# Fitting a minibinder to a Turicibacter acetyltransferase

An arginine projects from a helix of the target, a GNAT family acetyltransferase from Turicibacter, offering a positively charged tip on a long, partly nonpolar stem. A helical minibinder of 72 residues was modeled against the surface around it.

Target sequence: MIRYANLKDAKRIATININGWRTAYKGIVSDEELAILDVEKATKNVRERLIAKPHEIIVIENETEIEGFIGFGTARDEDVTKTCAEIYAVYFDVKYYGNGSAITLMNWVFNRLKDAGYHEVILWVFKDNHRARRFYEKMGFTTLTKEKWYKEEALEYRLKRLL

Starting binder: LEEKLREYEAALEELDPLEGDEAMDRMVEILEELQAFIDSIPEETPEFEAFKKSAIKLGLEQLKKIEEKEDQ

The two are predicted to dock like this:
């Protein structure tokens, strides 16, 4: 089932987010950076985001728990148009990898953004996160538009898809 | 819109999460309703944007009270 996140979901979302960082970015981001991640602090940040931006986090859940989430909204970059959206985060619990939920949820987001009047969507992904890059290419993110450094230690690519 | 925000303010002012778990649970319920209310506010005019910011400010202030109790 796909639904917008609410305040009660914040801890599960934060846990998936941090576990995603520690598994996907090992060897890309320093061990020190990964060690300081804090589920309690992340939970509070998710709650604040849900109050300030209530429809920017969407979840997919089964009968037991949330499998994953996508954060999305208007693009924050200054060099894009007003009709450009952004995917801020895509994280799934690793036990739900490969079951099609990520594809289903991403397609739901694309349809929502299209219905809201957006013409294109961007995201940022670490250059060396090859699993995520393969998934995003499969989902139509095929145009490299920009690069930046994350804390001088890892290169990120900005990818674009037309809606 | 202003009347609904005042209703949320009044309901939240009656509650103190330090008074017990029932008060805290009720505050969370009201904040979830406020979350949906904030999402319903149009973004078409500066007046609507200012009102939305006020509603967000209320929600964040009340969330801080809940989080302070959780830290005890």
């Amino acid at each position: 089932m796909i639904r917008y996140a609410n305040l009660k979901d914040a801890k599960r979302i934060a846990t998936i987010n941090i576990n995603g960082w520690r598994t996907a970015y090992k060897g890309i981001v320093s061990d020190e950076e990964l060690a300081i991640l804090d589920v309690e602090k992340a939970t509070k940040n998710v709650r604040e985001r849900l109050i300030a931006k209530p429809h920017e986090i969407i979840v997919i859940e089964n009968e037991t728990e949330i499998e994953g989430f996508i954060g999305f909204g208007t693009a924050r970059d200054e060099d894009v148009t007003k009709t450009c959206a952004e995917i801020y985060a895509v994280y799934f619990d690793v036990k739900y990898y490969g079951n099609g939920s990520a594809i289903t949820l991403m397609n739901w987001v694309f349809n929502r953004l299209k219905d809201a009047g957006y013409h294109e969507v961007i995201l940022w992904v670490f250059k060396d996160n090859h699993r995520a890059r393969r998934f995003y290419e499969k989902m139509g993110f095929t145009t490299l538009t920009k690069e930046k450094w994350y804390k001088e230690e890892a290169l990120e690519y900005r990818l674009k898809r037309l809606l | 819109l202003e009347e609904k925000l005042r209703e949320y303010e009044a309901a939240l002012e009656e509650l103190d999460p330090l008074e017990g778990d029932e008060a805290m649970d009720r505050m969370v319920e009201i904040l979830e309703e406020l979350q949906a209310f904030i999402d319903s506010i149009p973004e078409e005019t500066p007046e609507f944007e200012a009102f939305k910011k006020s509603a967000i400010k209320l929600g964040l202030e009340q969330l801080k009270k809940i989080e302070e109790k959780e830290d005890q």

All structures here were computed, and all binding outcomes were predicted from them rather than measured.

Initially, binder helix 2 lay against target L7, K8, P54 and H55. Helix 3 set I56, L60 and L63 along the target helix bearing R47, E48, I51 and A52, while its acidic end paired with target R47 and K44. Each variant was compared with its parent, the best design up to that point.

## 1. M24L/L31E/A50D

At first pass, M24L/L31E/A50D seemed to help predicted binding greatly. Binder M24 had made no steady contact, whereas L24 packed against target L7 and K8. Position 31 still only grazed the target, and position 50 made no steady contact. Elsewhere, binder D21 and D25 gained salt bridges to K8, while Q35 lost a hydrogen bond to the target backbone. No single substitution could be credited, and all three were carried into the new parent.

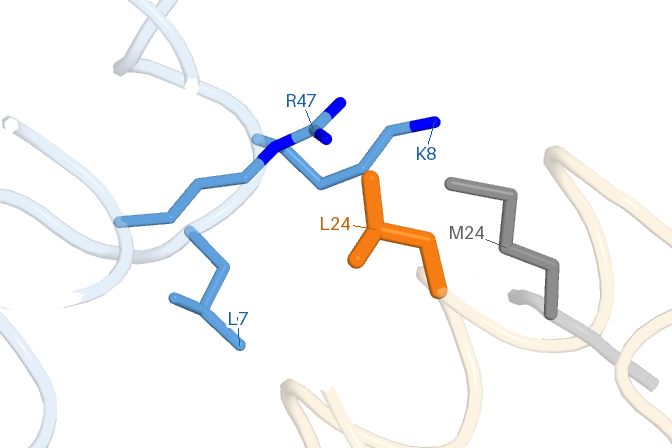
M24L near target L7, K8 and R47, with the old binder laid onto the new pose (old side chain gray, new orange, target residues blue). Dashes in these pictures mark polar contacts in a single prediction; some don't hold up in repeat predictions, and the text doesn't count them.

## 2. E70A

The predicted effect of E70A on affinity was detrimental. Binder E70, near the end of helix 3, had formed a salt bridge with target R47. Alanine made no steady contact, so the lost charge pair probably explained the cost.

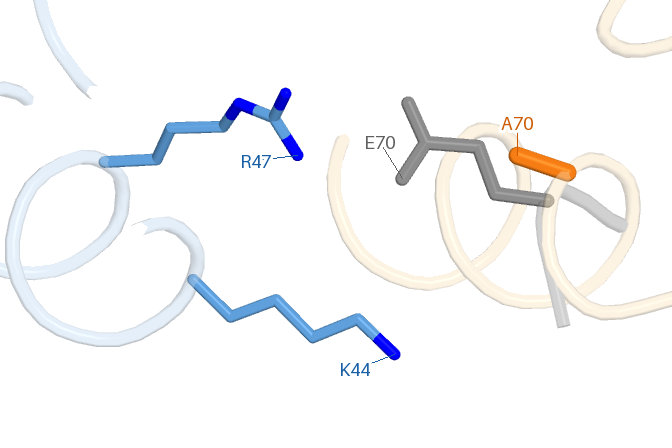
E70A beside target K44 and R47.

## 3. D21Y/L63Q/E67A

Set against the parent, D21Y/L63Q/E67A was computed to be a far weaker binder. In the parent, D21 paired with target K8, L63 lay against R47 and I51, and E67 paired with R47. With both charges gone and the leucine made polar, the variant could not be placed reliably on the target.

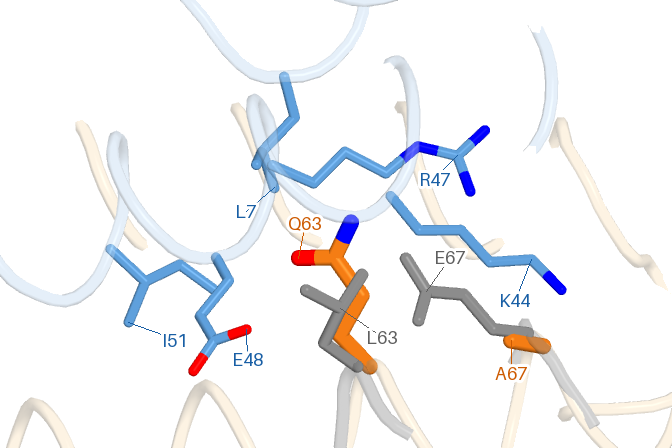
L63Q and E67A laid onto the parent's pose, near target K44, R47 and I51.

## 4. D25E

With D25E, modeled binding appeared essentially unaffected. The longer acid on helix 2 still touched target K8, but neither it nor binder D21 retained a salt bridge there, suggesting that these pairs were dispensable. The parent was kept.

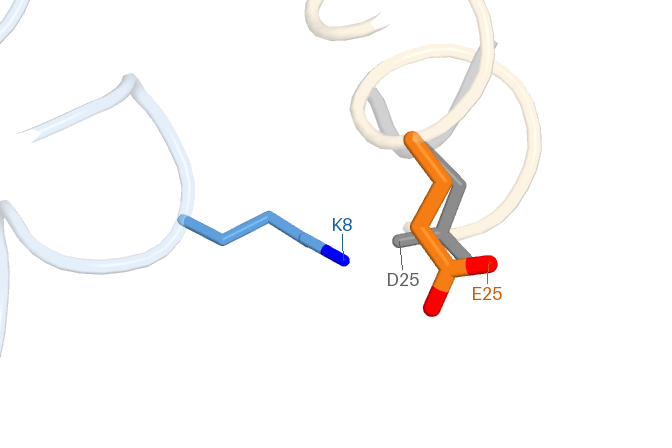
D25E beside target K8.

## 5. L63Q

The predicted outcome of L63Q for target engagement was a large loss. Binder L63 had rested on target I51 and R47, and its replacement left no dependable bound arrangement. Glutamine is similar in size, but its amide presumably suited this nonpolar contact poorly. This substitution alone could have accounted for variant 3.

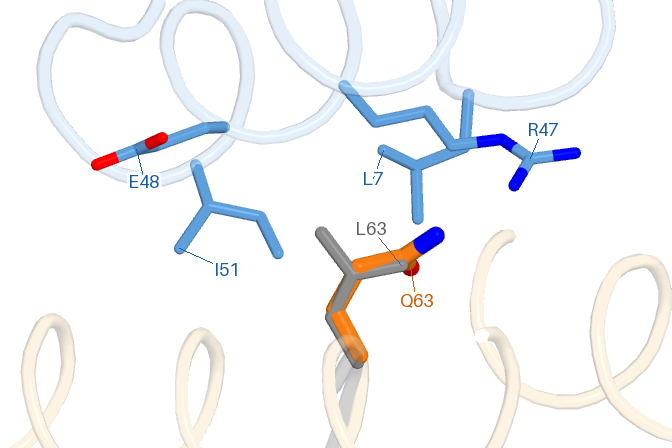
L63Q laid onto the parent's pose, near target L7, R47, E48 and I51.

## 6. I56V/L60G/E67T

When I56V/L60G/E67T was applied, expected binding fell sharply. The parent's I56 had touched target A52, L60 had covered E48 and I51, and E67 had paired with R47. No convincing complex emerged. Shortening all three probably stripped away packing and charge, and glycine may also have destabilized helix 3.

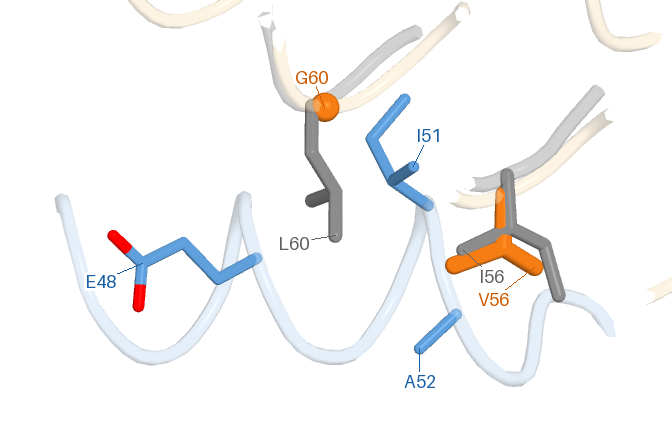
I56V and L60G beside target E48, I51 and A52.

## 7. D39S/L63H/E67Y

D39S/L63H/E67Y seemed to hurt predicted binding severely. Binder D39 had only brushed target H55, whereas L63 and E67 both engaged R47. The variant's placement was uncertain. Losing the leucine was a plausible cause, given variant 5, although the three effects were not separated.

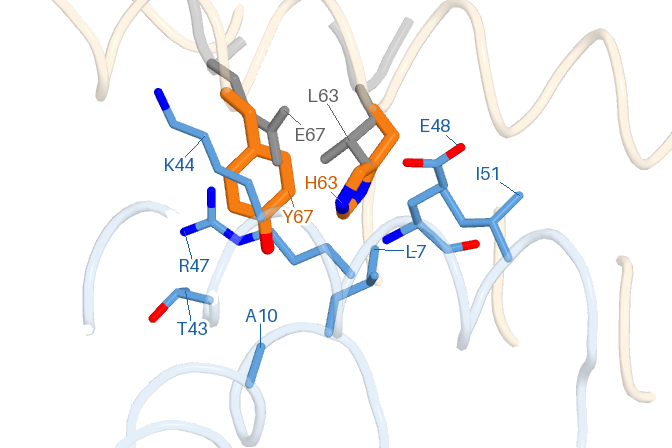
E67Y and L63H laid onto the parent's pose, near target K44, R47, E48 and I51.

## 8. V28W

The computed effect of V28W on affinity was strongly detrimental. Binder V28, on helix 2, had nestled against target N6, L7 and K8. Tryptophan left K8 and reached L50 and P54, while binder L63 lost contact with target I51. Despite its new contacts, the large ring apparently disturbed the fit of both helices.

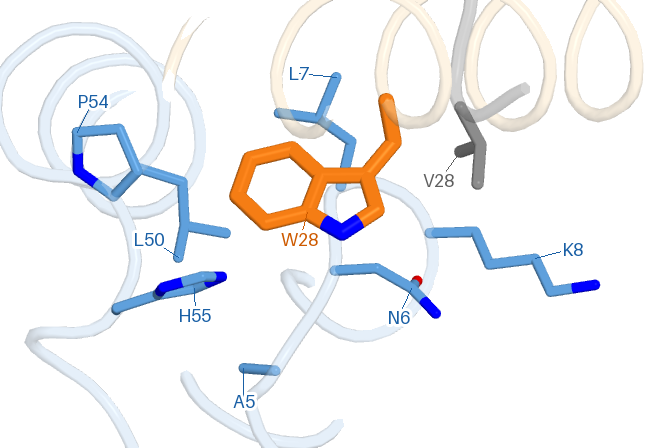
V28W among target N6, L7, K8, L50 and P54.

## 9. D25E/E67L/E70A

Compared with the parent, D25E/E67L/E70A was predicted to bind far more weakly. Both binder salt bridges to target R47 were removed, and no trustworthy complex resulted. Since D25E alone was tolerated, the loss of the helix 3 acids was the likelier cause.

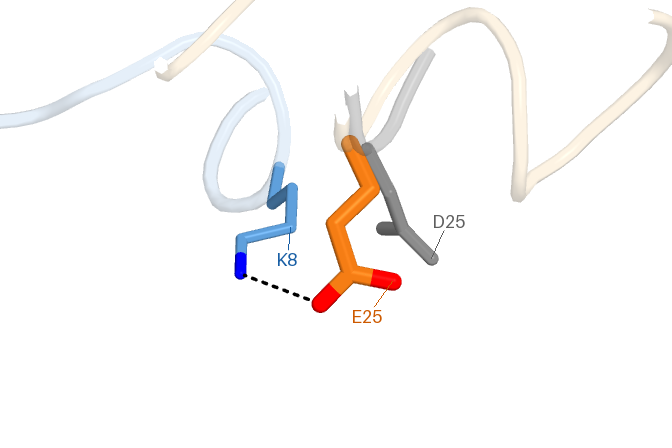
D25E next to target K8.

## 10. V28L

In the presence of V28L, modeled binding appeared diminished. Leucine kept contact with target N6 and K8 but lost L7, and binder D21 lost its bridge to K8. Together with V28W, this suggested that the site preferred valine's compact shape to greater hydrophobic bulk.

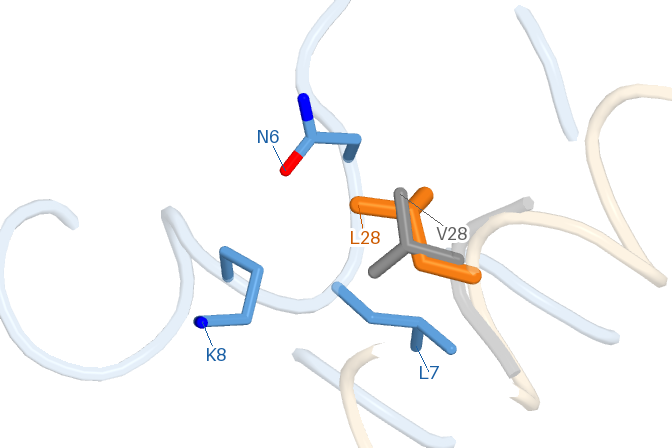
V28L against target N6, L7 and K8.

## 11. I56N

For I56N, the predicted outcome was no appreciable change. Asparagine on helix 3 preserved the contact with target A52 and added a hydrogen bond to the backbone of I51, while binder L63 slipped off I51. The gains and losses may have balanced, and the substitution was not retained.

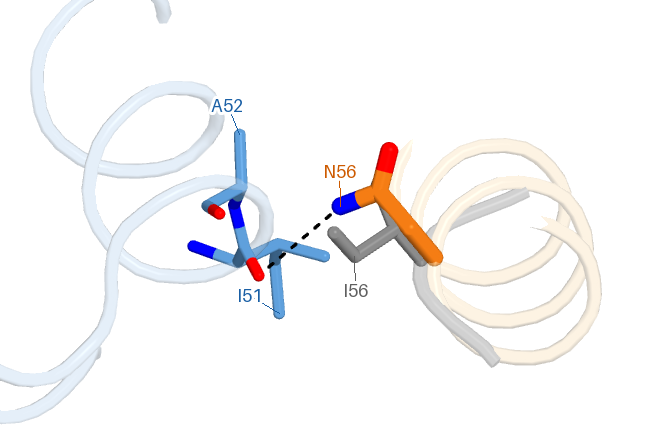
I56N beside target I51 and A52.

## 12. L24M

When L24M restored the starting residue, expected binding stayed about flat. Methionine touched target L7 and R47 instead of L7 and K8, and binder D21 lost its bridge to K8. The gain in variant 1 therefore seemed not to require leucine, though the contacts did not reveal what L31E or A50D contributed. The parent kept L24.

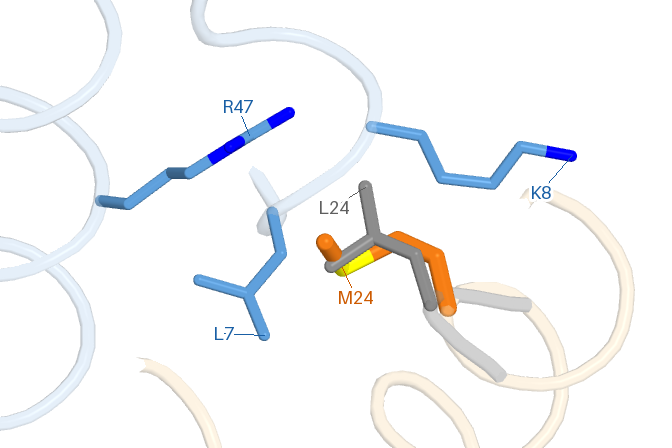
L24M near target L7, K8 and R47.

## 13. L60Y/E67W/D71Q

L60Y/E67W/D71Q seemed very damaging to predicted binding. Bulky aromatics replaced the leucine over target E48 and I51 and an acid paired with R47, while D71Q removed the charge facing K44. The variant found no well-defined position, possibly through both crowding and lost attraction.

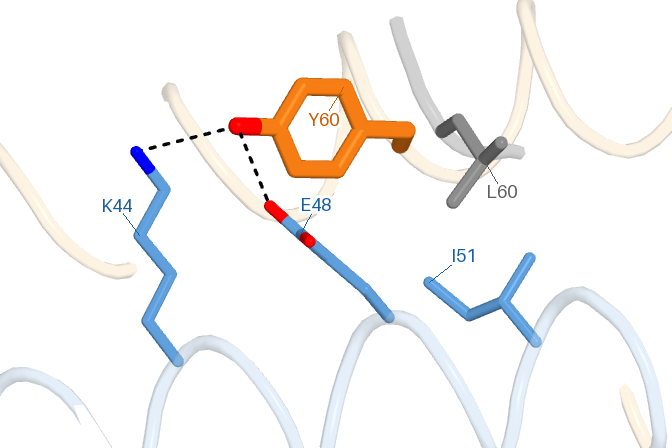
L60Y near target K44, E48 and I51.

## 14. E32H/D39Y/D71R

The expected effect of E32H/D39Y/D71R on affinity was highly unfavorable. Binder E32 and D39 had only skimmed target N6 and H55, but D71 had formed a salt bridge with K44. Arginine there might have repelled the lysine, although no reliable complex was available to show it.

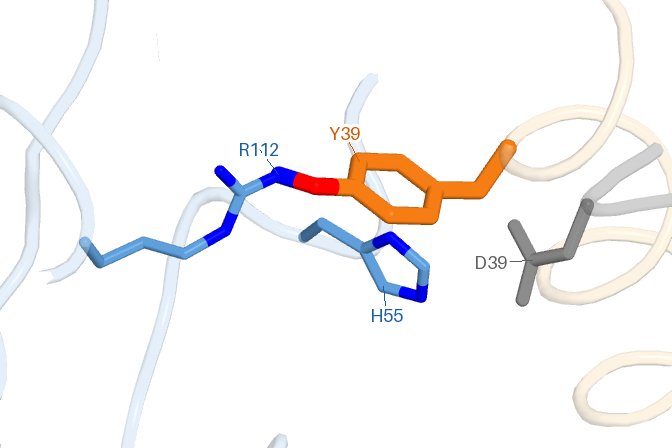
D39Y near target H55 and R112.

## 15. E70Q

The E70Q variant was modeled as a weaker binder than the parent. Glutamine kept glutamate's approximate shape without its charge, and the salt bridge to target R47 dwindled to a glancing contact. Alongside E70A, this pointed to the charge itself as the useful feature.

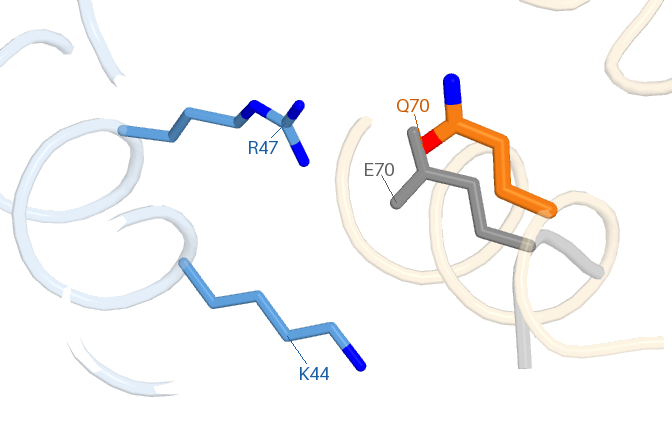
E70Q beside target K44 and R47.

## 16. V28A/I56Y/D71E

With V28A/I56Y/D71E, computed binding appeared greatly diminished. Binder A28 reached target N6 but no longer L7 or K8. Y56 touched target I51 as well as A52, while binder L60 lost I51, and E71 preserved the bridge to K44. Underfilling at position 28, crowding at position 56, or both could have been responsible.

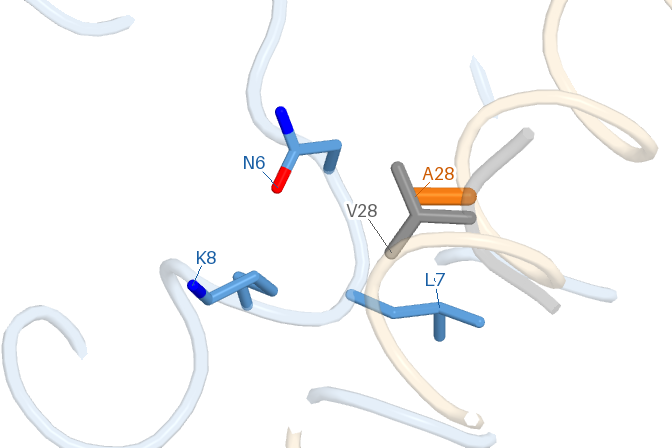
V28A beside target N6, L7 and K8.

## 17. M27W/V28Y/D71T

The predicted result of M27W/V28Y/D71T was a large loss of engagement. Binder M27 and V28 had both leaned on target L7, and D71 had paired with K44. The variant could not be positioned with confidence. Its adjacent rings probably crowded the site, echoing V28W, and the missing acid may have added to the cost.

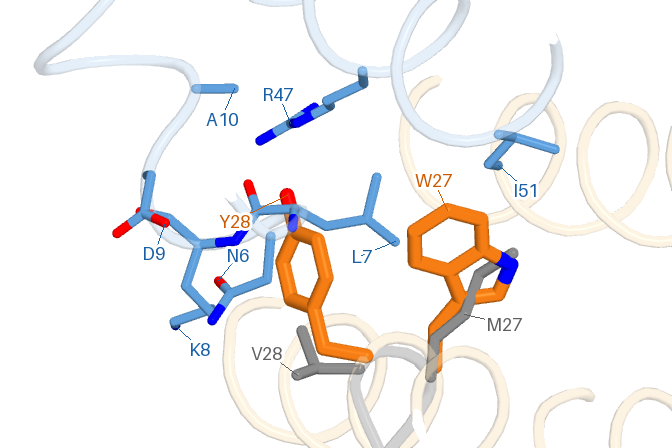
V28Y and M27W laid onto the parent's pose, near target N6, L7, K8, R47 and I51.

## 18. E49K

When E49K was applied, predicted binding went up. Neither glutamate nor lysine at this helix 3 position made steady contact with the target, although binder L24 shifted from target K8 to R47. The contacts did not explain the gain. The substitution was carried forward.

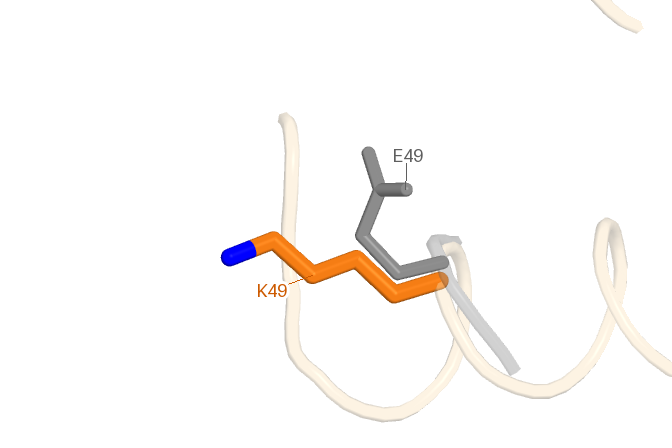
E49K, with no target residue close enough to be drawn.

## The resulting design and its lessons

The best design was variant 18, which carried M24L/L31E/E49K/A50D and was predicted to bind far better than the starting design, with a confidently modeled interface.

Final binder: LEEKLREYEAALEELDPLEGDEALDRMVEIEEELQAFIDSIPEETPEFKDFKKSAIKLGLEQLKKIEEKEDQ

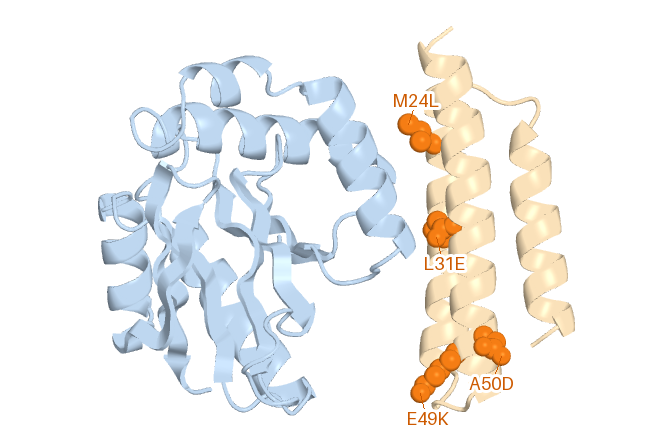
The final complex, with the target pale blue, the binder pale orange and side chains that differ from the start as orange spheres.

The predictions favored a binder with closely fitted nonpolar contacts bordered by acids. Single substitutions gave the clearest support for a compact valine at binder position 28 against target N6, L7 and K8, a leucine at 63 against R47 and I51, and a negative charge at 70 facing R47. Binder L60 over target I51, E67 facing R47 and an acid at 71 facing K44 also seemed worth keeping, though they were changed only in combinations.

Binder positions 24, 25 and 56 each tolerated an alternative, and the improvements appeared to involve positions with little direct contact. The predictions disfavored enlarging V28, making L63 polar and neutralizing the acidic end of helix 3.